Student: What is the target?

Tutor: An exonuclease domain-containing protein from Roseobacteraceae, possibly just one domain of it. The site is a mostly helical surface with adjoining loops.

Student: The target sequence is: MPSNLPEIVFLDLEASSLAADSWPIEIGVTWIDETGELVTWSSLIRPHETWPATAGSHESEAVHGIPRAGLAHAPAAEDVALEVQFVIDGRLMISDAPAFDTRWLDGLLATAGLARETPVLDFDTAAMRSFQGDALDALYTSLTRRRAPHRAGLDSRRLARAWWRGTVAAPVDEPGRR

The starting design, a 66-residue minibinder, is: MTDEELQRKWEELKEILEEHPNIVPPSHRDYFLDMADNYDFVSDMSDDDKDMLRMIYYKAKRRANA

Predicted complex (target, then binder):
Amino acid sequence: MPSNLPEIVFLDLEASSLAADSWPIEIGVTWIDETGELVTWSSLIRPHETWPATAGSHESEAVHGIPRAGLAHAPAAEDVALEVQFVIDGRLMISDAPAFDTRWLDGLLATAGLARETPVLDFDTAAMRSFQGDALDALYTSLTRRRAPHRAGLDSRRLARAWWRGTVAAPVDEPGRR
Amino acid sequence: MTDEELQRKWEELKEILEEHPNIVPPSHRDYFLDMADNYDFVSDMSDDDKDMLRMIYYKAKRRANA
Repeated sequence: MPSNLPEIVFLDLEASSLAADSWPIEIGVTWIDETGELVTWSSLIRPHETWPATAGSHESEAVHGIPRAGLAHAPAAEDVALEVQFVIDGRLMISDAPAFDTRWLDGLLATAGLARETPVLDFDTAAMRSFQGDALDALYTSLTRRRAPHRAGLDSRRLARAWWRGTVAAPVDEPGRR
Repeated sequence: MTDEELQRKWEELKEILEEHPNIVPPSHRDYFLDMADNYDFVSDMSDDDKDMLRMIYYKAKRRANA
């Protein structure tokens, strides 16, 4: 089956914590262009004035390694929201943690008065629909070979690379799953 | 991968889920338990069950390493 490459992007966000009141600190988007090349866009995010500004900053630094001073100089959340909506360009988003990434992305987009145009799909579910057998092995071998670096751009690129390895390994006319 | 390789991953998955039963969603854990009740060997699994085993194994593995 030909891949849905023009219709998808791979998404990752890093956040202040995993708590319900957490907010995004970095966003990364990667897609595979028509030549098979991985293209990554990413940005740190300056916390928006409406986001809970307190409590988690020192704890979140310990988890993600991004110092508070670095966020103060990052692009404003509303500017990042405008840029990422343009970068996504109405494509379906695929994430390894869709529930968390949906919440964080919605919070980011809301700073610019925007909303998601497409759903955030689960990476494993999407992989199971698109690949089988040896192609699925190629995808997961790629994904498992490298640890996630916990930086949003590189984490999104890791997903895209795994997807590309599955795409290359799949037979051209393999029957679709489901 | 070969059935022998997949068999080793199934045995590893059993260990991961014994130590970390919530590392995958409940539906995936329930699917795993059903496979364990119905099969002794991965060579007896359908291709769909083998692919599901792959997906559950690699999800658990990534989360165990996170």

How do they meet?

Tutor: Mainly through the binder's third helix, which lies against target M128, L136 and Y140, with charged D124, D137 and R177 nearby. Every residue we discuss numbered above 66 is the target's; the others are the binder's. All structures and binding effects here are computed predictions, not measurements. Each candidate is compared with the baseline, the best design so far.

Student: D51 touches target M128, Q132 and L136, hydrogen-bonds to the G133 backbone and pairs with R177. M52 grazes M128, Y58 rests against Y140 and T144, and K61 has no steady partner. Would D51->P/M52->Y/Y58->M/K61->L beat the baseline?

Tutor: Probably not; it is predicted to fall far short, with no reliable binding arrangement. Proline may disturb the helix, but these mutations can't be judged separately.

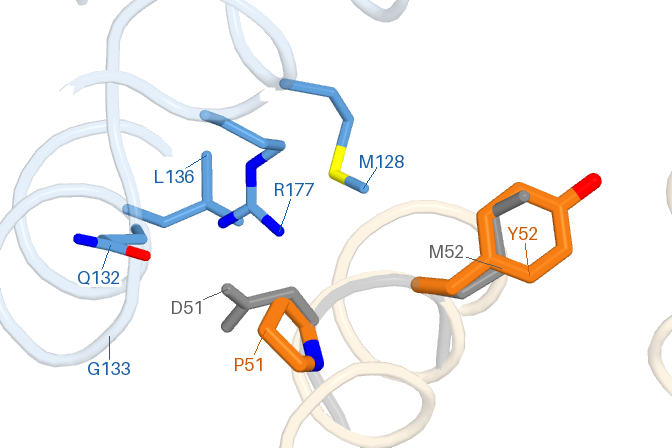
D51->P/M52->Y overlaid on the baseline pose near target M128, Q132 and R177, with old side chains gray, new ones orange and target residues blue. Throughout, dashed lines are the polar contacts of just the one model drawn; only those that persist from model to model count as bonds in the text.

Student: M55 touches target D124, M128 and Y140, while R62 forms salt bridges with D96 and D124 and touches L143. Does D51->S/M55->F/R62->K improve binding?

Tutor: No, predicted binding is much worse, and the binder's placement is uncertain. Serine gives up D51's charge, and rigid phenylalanine may not fit where flexible methionine does.

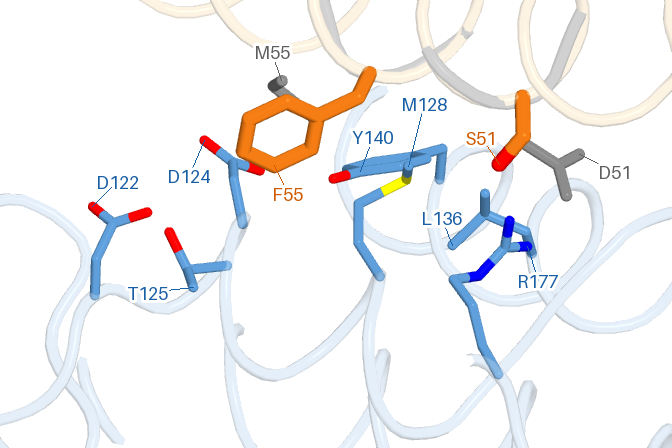
M55->F/D51->S overlaid on the baseline pose near target D124, M128 and Y140.

Student: R54 touches target G133 and pairs with D137, and K59 pairs with D124. Where does D51->P/R54->Y/K59->E/R62->N stand?

Tutor: Far behind in the predictions, without a credible docked structure. It removes the positive charges facing the target's aspartates and adds a helix-breaking proline; either could be costly.

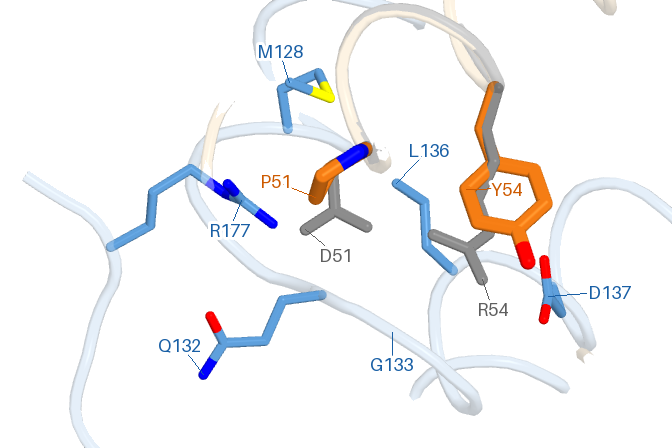
D51->P/R54->Y overlaid on the baseline pose near target G133, D137 and R177.

Student: Does D51->T alone, replacing the aspartate between target G133 and R177, reduce affinity?

Tutor: Yes, predicted affinity drops sharply, and no dependable complex emerges. Threonine is uncharged and branches close to the backbone, so it probably can't reproduce aspartate's polar contacts.

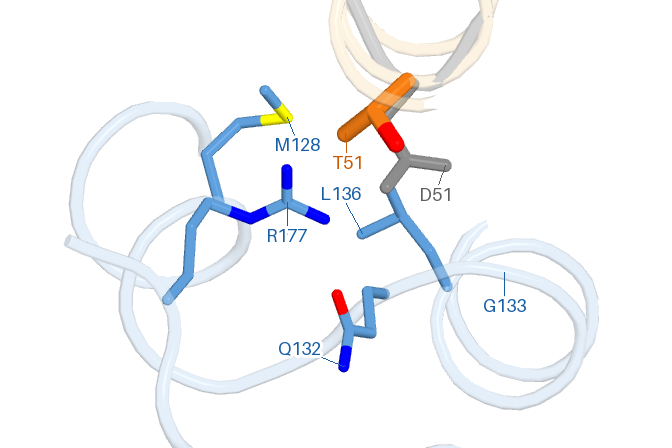
D51->T overlaid on the baseline pose near target M128, G133 and R177.

Student: M1 touches target D137 and makes a backbone hydrogen bond to it. Would M1->F/M55->A/R62->E, also replacing the residues beside Y140 and L143, beat the baseline?

Tutor: Probably not; it is expected to bind far worse, and its position is unresolved. Alanine likely leaves a gap, while glutamate would face the target's acidic D96 and D124.

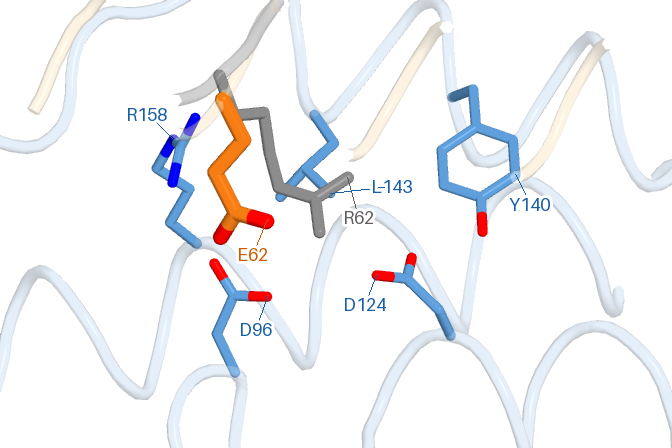
R62->E overlaid on the baseline pose near target D96, D124 and L143.

Student: M1 and R54 both meet target D137, Y58 meets Y140, and K59 meets D124. Does M1->V/R54->K/Y58->F/K59->V improve binding?

Tutor: No, modelled binding is much worse, with no trustworthy placement. Valine can't keep K59's salt bridge, though the milder-looking swaps could matter too.

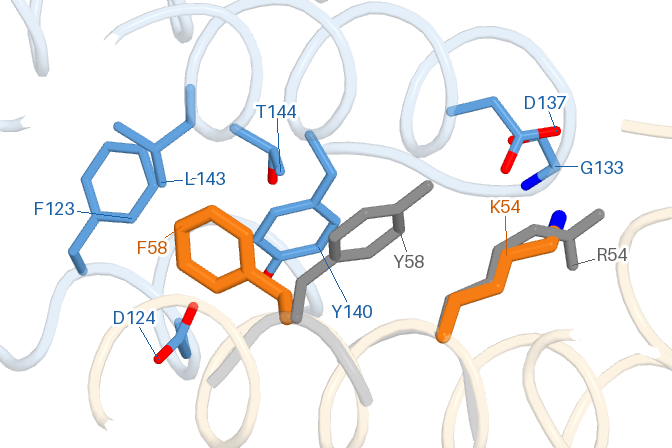
R54->K/Y58->F overlaid on the baseline pose near target D137, Y140 and T144.

Student: Where does Y58->S stand, replacing only the ring against target Y140 and T144?

Tutor: Far behind, by prediction, and without a settled binding mode. Serine keeps a hydroxyl but has little reach, which suggests the ring's bulk matters.

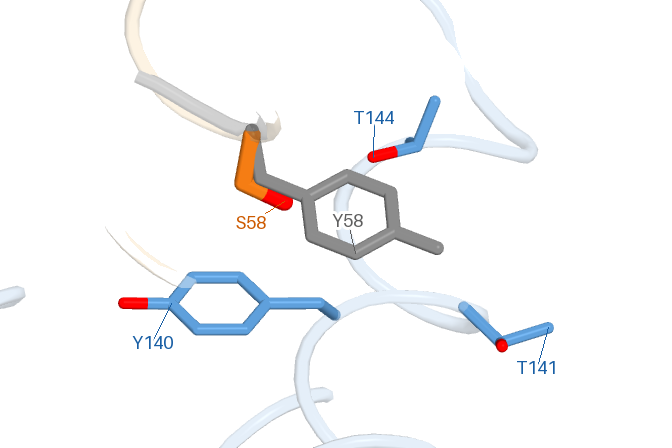
Y58->S overlaid on the baseline pose near target Y140, T141 and T144.

Student: D48 forms a salt bridge with target R177. Does D48->W reduce affinity?

Tutor: No, predicted affinity rises greatly, and this becomes the baseline. W48 lies against target M128 and R177. M52 now presses against M128 while M55 lets go of it, and Y58 hydrogen-bonds to D137. R62 loses both salt bridges and sits near the like-charged R158. Covering the greasy methionine with a broad ring apparently outweighs those losses.

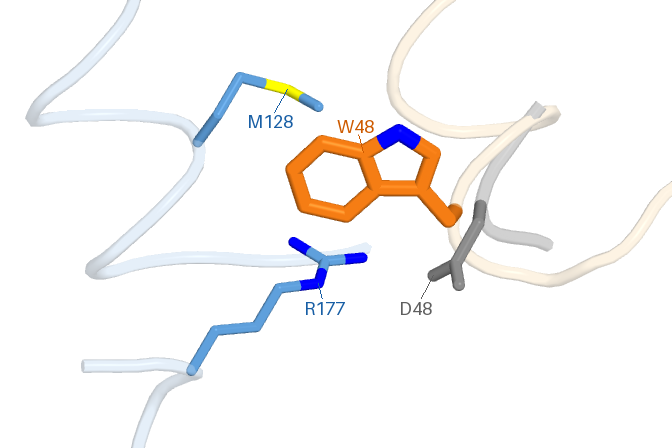
D48->W beside target M128 and R177.

Student: E18 and F32 have no steady target contacts, W48 covers M128, and R62 now touches L143 and T144. Would E18->D/F32->A/W48->D/R62->E beat this baseline?

Tutor: Probably not; the prediction is far worse and offers no convincing complex. Losing tryptophan is a natural suspect, although the other mutations may contribute.

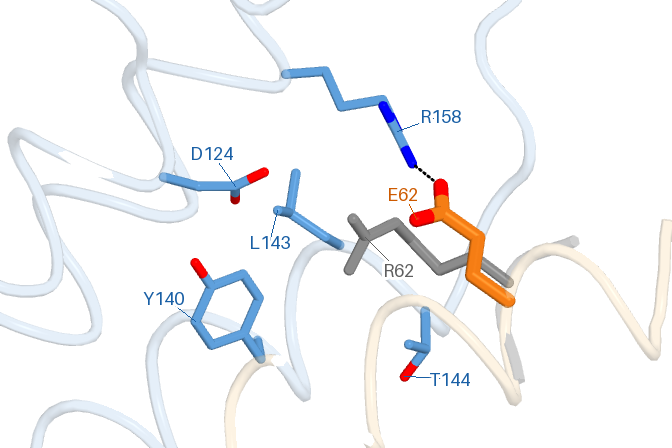
R62->E near target D124, L143 and R158.

Student: D51 still bonds to the target's G133 backbone and pairs with R177. Does D51->N improve binding?

Tutor: No, predicted binding is much worse, with no reliable docking. Asparagine is similar in size but neutral, so this baseline may depend on that salt bridge.

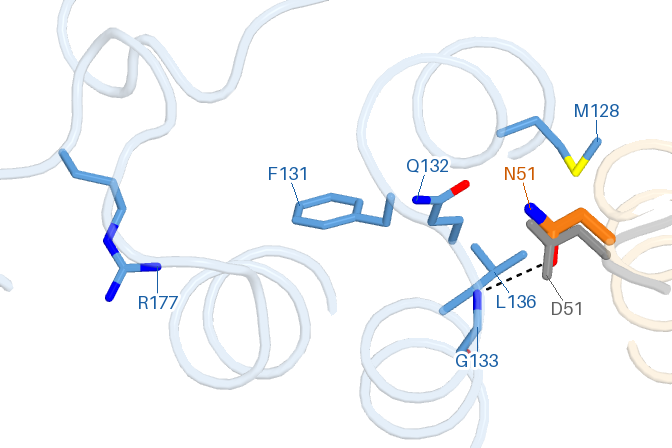
D51->N near target M128, F131, G133 and R177.

Student: R54 and Y58 both bond to target D137, R62 touches T144, and N65 makes a backbone hydrogen bond with R147. Where does R54->P/Y58->S/R62->N/N65->D stand?

Tutor: Far behind in predicted binding, its placement unclear. It removes both of those side-chain partners of D137, and proline may bend the binding helix.

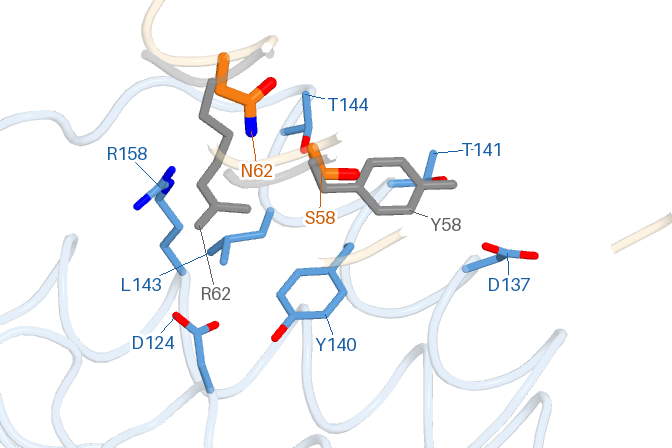
R62->N/Y58->S overlaid on the baseline pose near target D137, Y140 and T144.

Student: L33 has no steady target contact, D51 pairs with R177, R62 lies near R158, and A66 just brushes R147. Does L33->E/D51->N/R62->F/A66->M reduce affinity?

Tutor: No, predicted affinity increases, and all of these enter the baseline. N51 hydrogen-bonds to the target backbone at M128 and F131, giving up G133 and R177. F62 rests against T144, R146 and R147, and M66 against R147, while E33 has no steady partner. W48 gains R129, and M55 regains M128.

Phenylalanine removes a like-charge encounter and can nestle against arginine's long side chain, which may help. No single mutation can take the credit, but D51->N fares badly alone, so its effect evidently depends on its company.

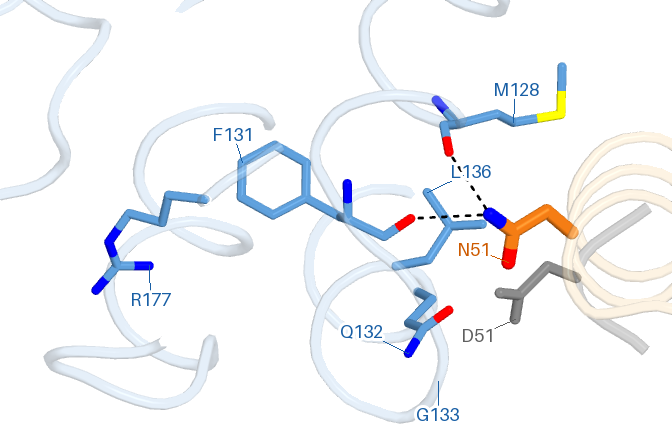
D51->N near target M128, F131 and Q132.

Student: R54 and Y58 hold target D137, K59 pairs with D124, and M66 touches R147. Would R54->H/Y58->R/K59->P/M66->F beat the new baseline?

Tutor: Probably not; it is computed to fall far short, with no well-defined complex. Both salt bridges are probably lost, along with the tyrosine ring, and proline may strain the helix.

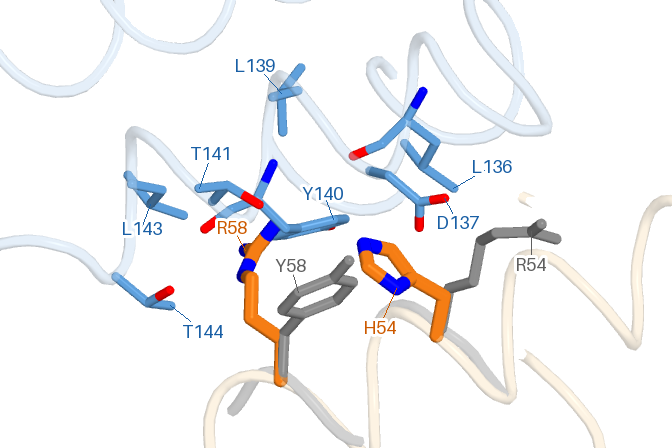
Y58->R/R54->H overlaid on the baseline pose near target L136, D137 and Y140.

Student: D40 sits in a loop with no steady target contact. Does D40->E improve binding?

Tutor: No, it is predicted to be roughly neutral, so the baseline stays. E40 has the same charge and no steady partner either, which probably leaves the interface as it is.

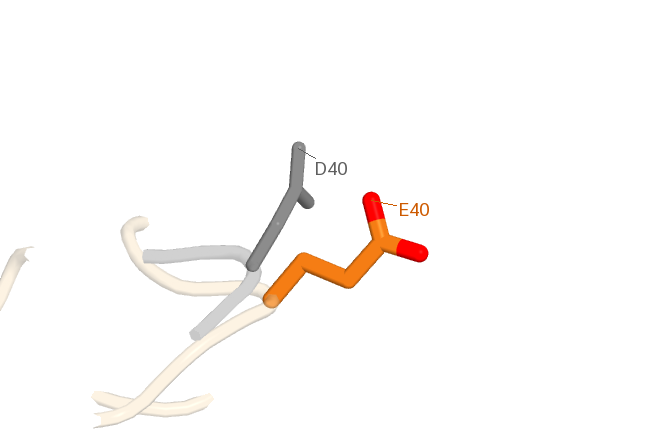
D40->E, with no target residue close enough to draw.

Student: F32 and N38, in the second helix, lack steady target contacts, and D47 only skims Q132. Where does F32->V/N38->R/D47->S stand?

Tutor: Ahead in predicted binding, so it becomes the baseline. S47 hydrogen-bonds to target Q132, and R54 adds close packing against D137. Serine's small hydroxyl plausibly suits the glutamine's amide. V32 and R38 make no steady target contacts, so the interface doesn't explain any part they play.

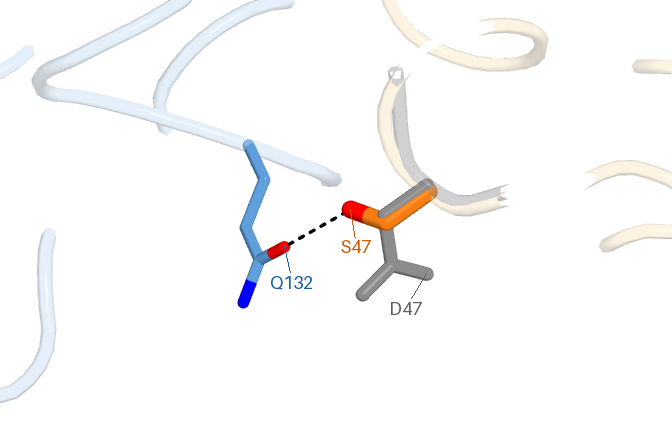
D47->S beside target Q132.

Student: N51 bonds to the target backbone at M128 and F131, Y58 meets D137 and Y140, and K59 pairs with D124. Does N51->T/Y58->Q/K59->Y reduce affinity?

Tutor: Yes, predicted affinity falls steeply, and the binder finds no dependable position. The amide, ring and positive charge serving those contacts all go together, so any could be responsible.

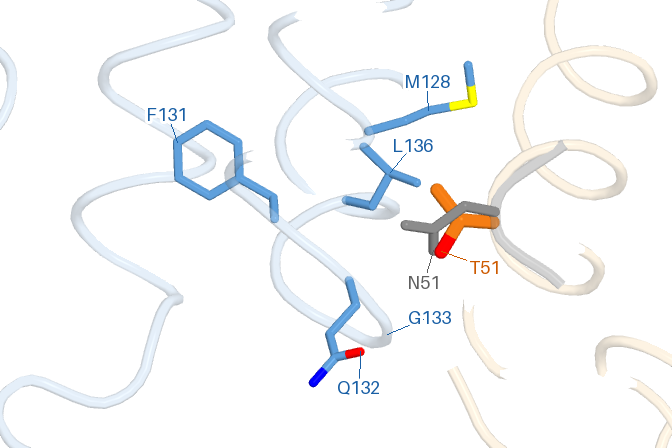
N51->T overlaid on the baseline pose near target M128, F131 and Q132.

Student: W48 touches target M128 and R129, N51 holds the backbone, and F62 lies against T144, R146 and R147. Would W48->D/N51->D/F62->R beat the baseline?

Tutor: Probably not; it is predicted to be far worse. These starting residues restore salt bridges, D48 and D51 with target R177 and R62 with D124. However, S47 loses its bond to Q132, R54 leaves L136, and Y58 no longer packs against D137. The rings and backbone hydrogen bonds together seem worth more than those charge pairs.

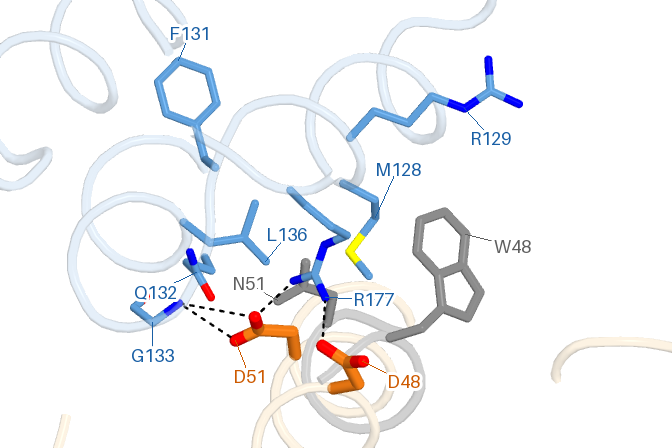
N51->D/W48->D near target M128, R129, F131 and R177.

Student: Which design is best overall?

Tutor: The one carrying F32->V/L33->E/N38->R/D47->S/D48->W/D51->N/R62->F/A66->M. It has a confidently modelled interface and is predicted to bind far better than the start.

Its sequence is: MTDEELQRKWEELKEILEEHPNIVPPSHRDYVEDMADRYDFVSDMSSWDKNMLRMIYYKAKFRANM

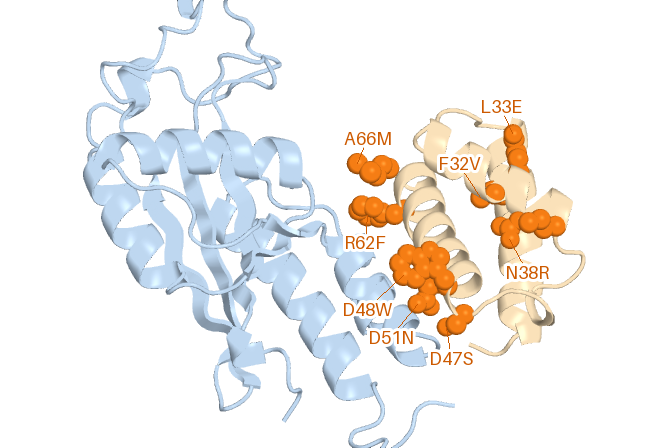
The final complex, with the target pale blue, the binder pale orange and side chains that differ from the start as orange spheres.

Student: What does this target want from a binder?

Tutor: The predictions favor a helix that covers target M128 and Y140 with large side chains. Tryptophan at 48 is the clearest gain, with M52 and M55 also meeting M128. Tyrosine at 58 serves both Y140 and D137. The favored design keeps positive R54 and K59 opposite target D137 and D124, and M1 also bonds to D137.

Position 51 needs care: the predictions favor asparagine reaching the target backbone when it comes with the mutations at 33, 62 and 66, while swapping aspartate alone for asparagine or threonine fares badly. They also favor serine at 47 beside Q132, and nonpolar F62 and M66 against R147, though each arrives in a group.

They argue against shrinking Y58 and against restoring charged residues at 48, 51 and 62 together. Prolines in the binding helix and glutamate at 62 also look best avoided, although they appear only alongside other mutations.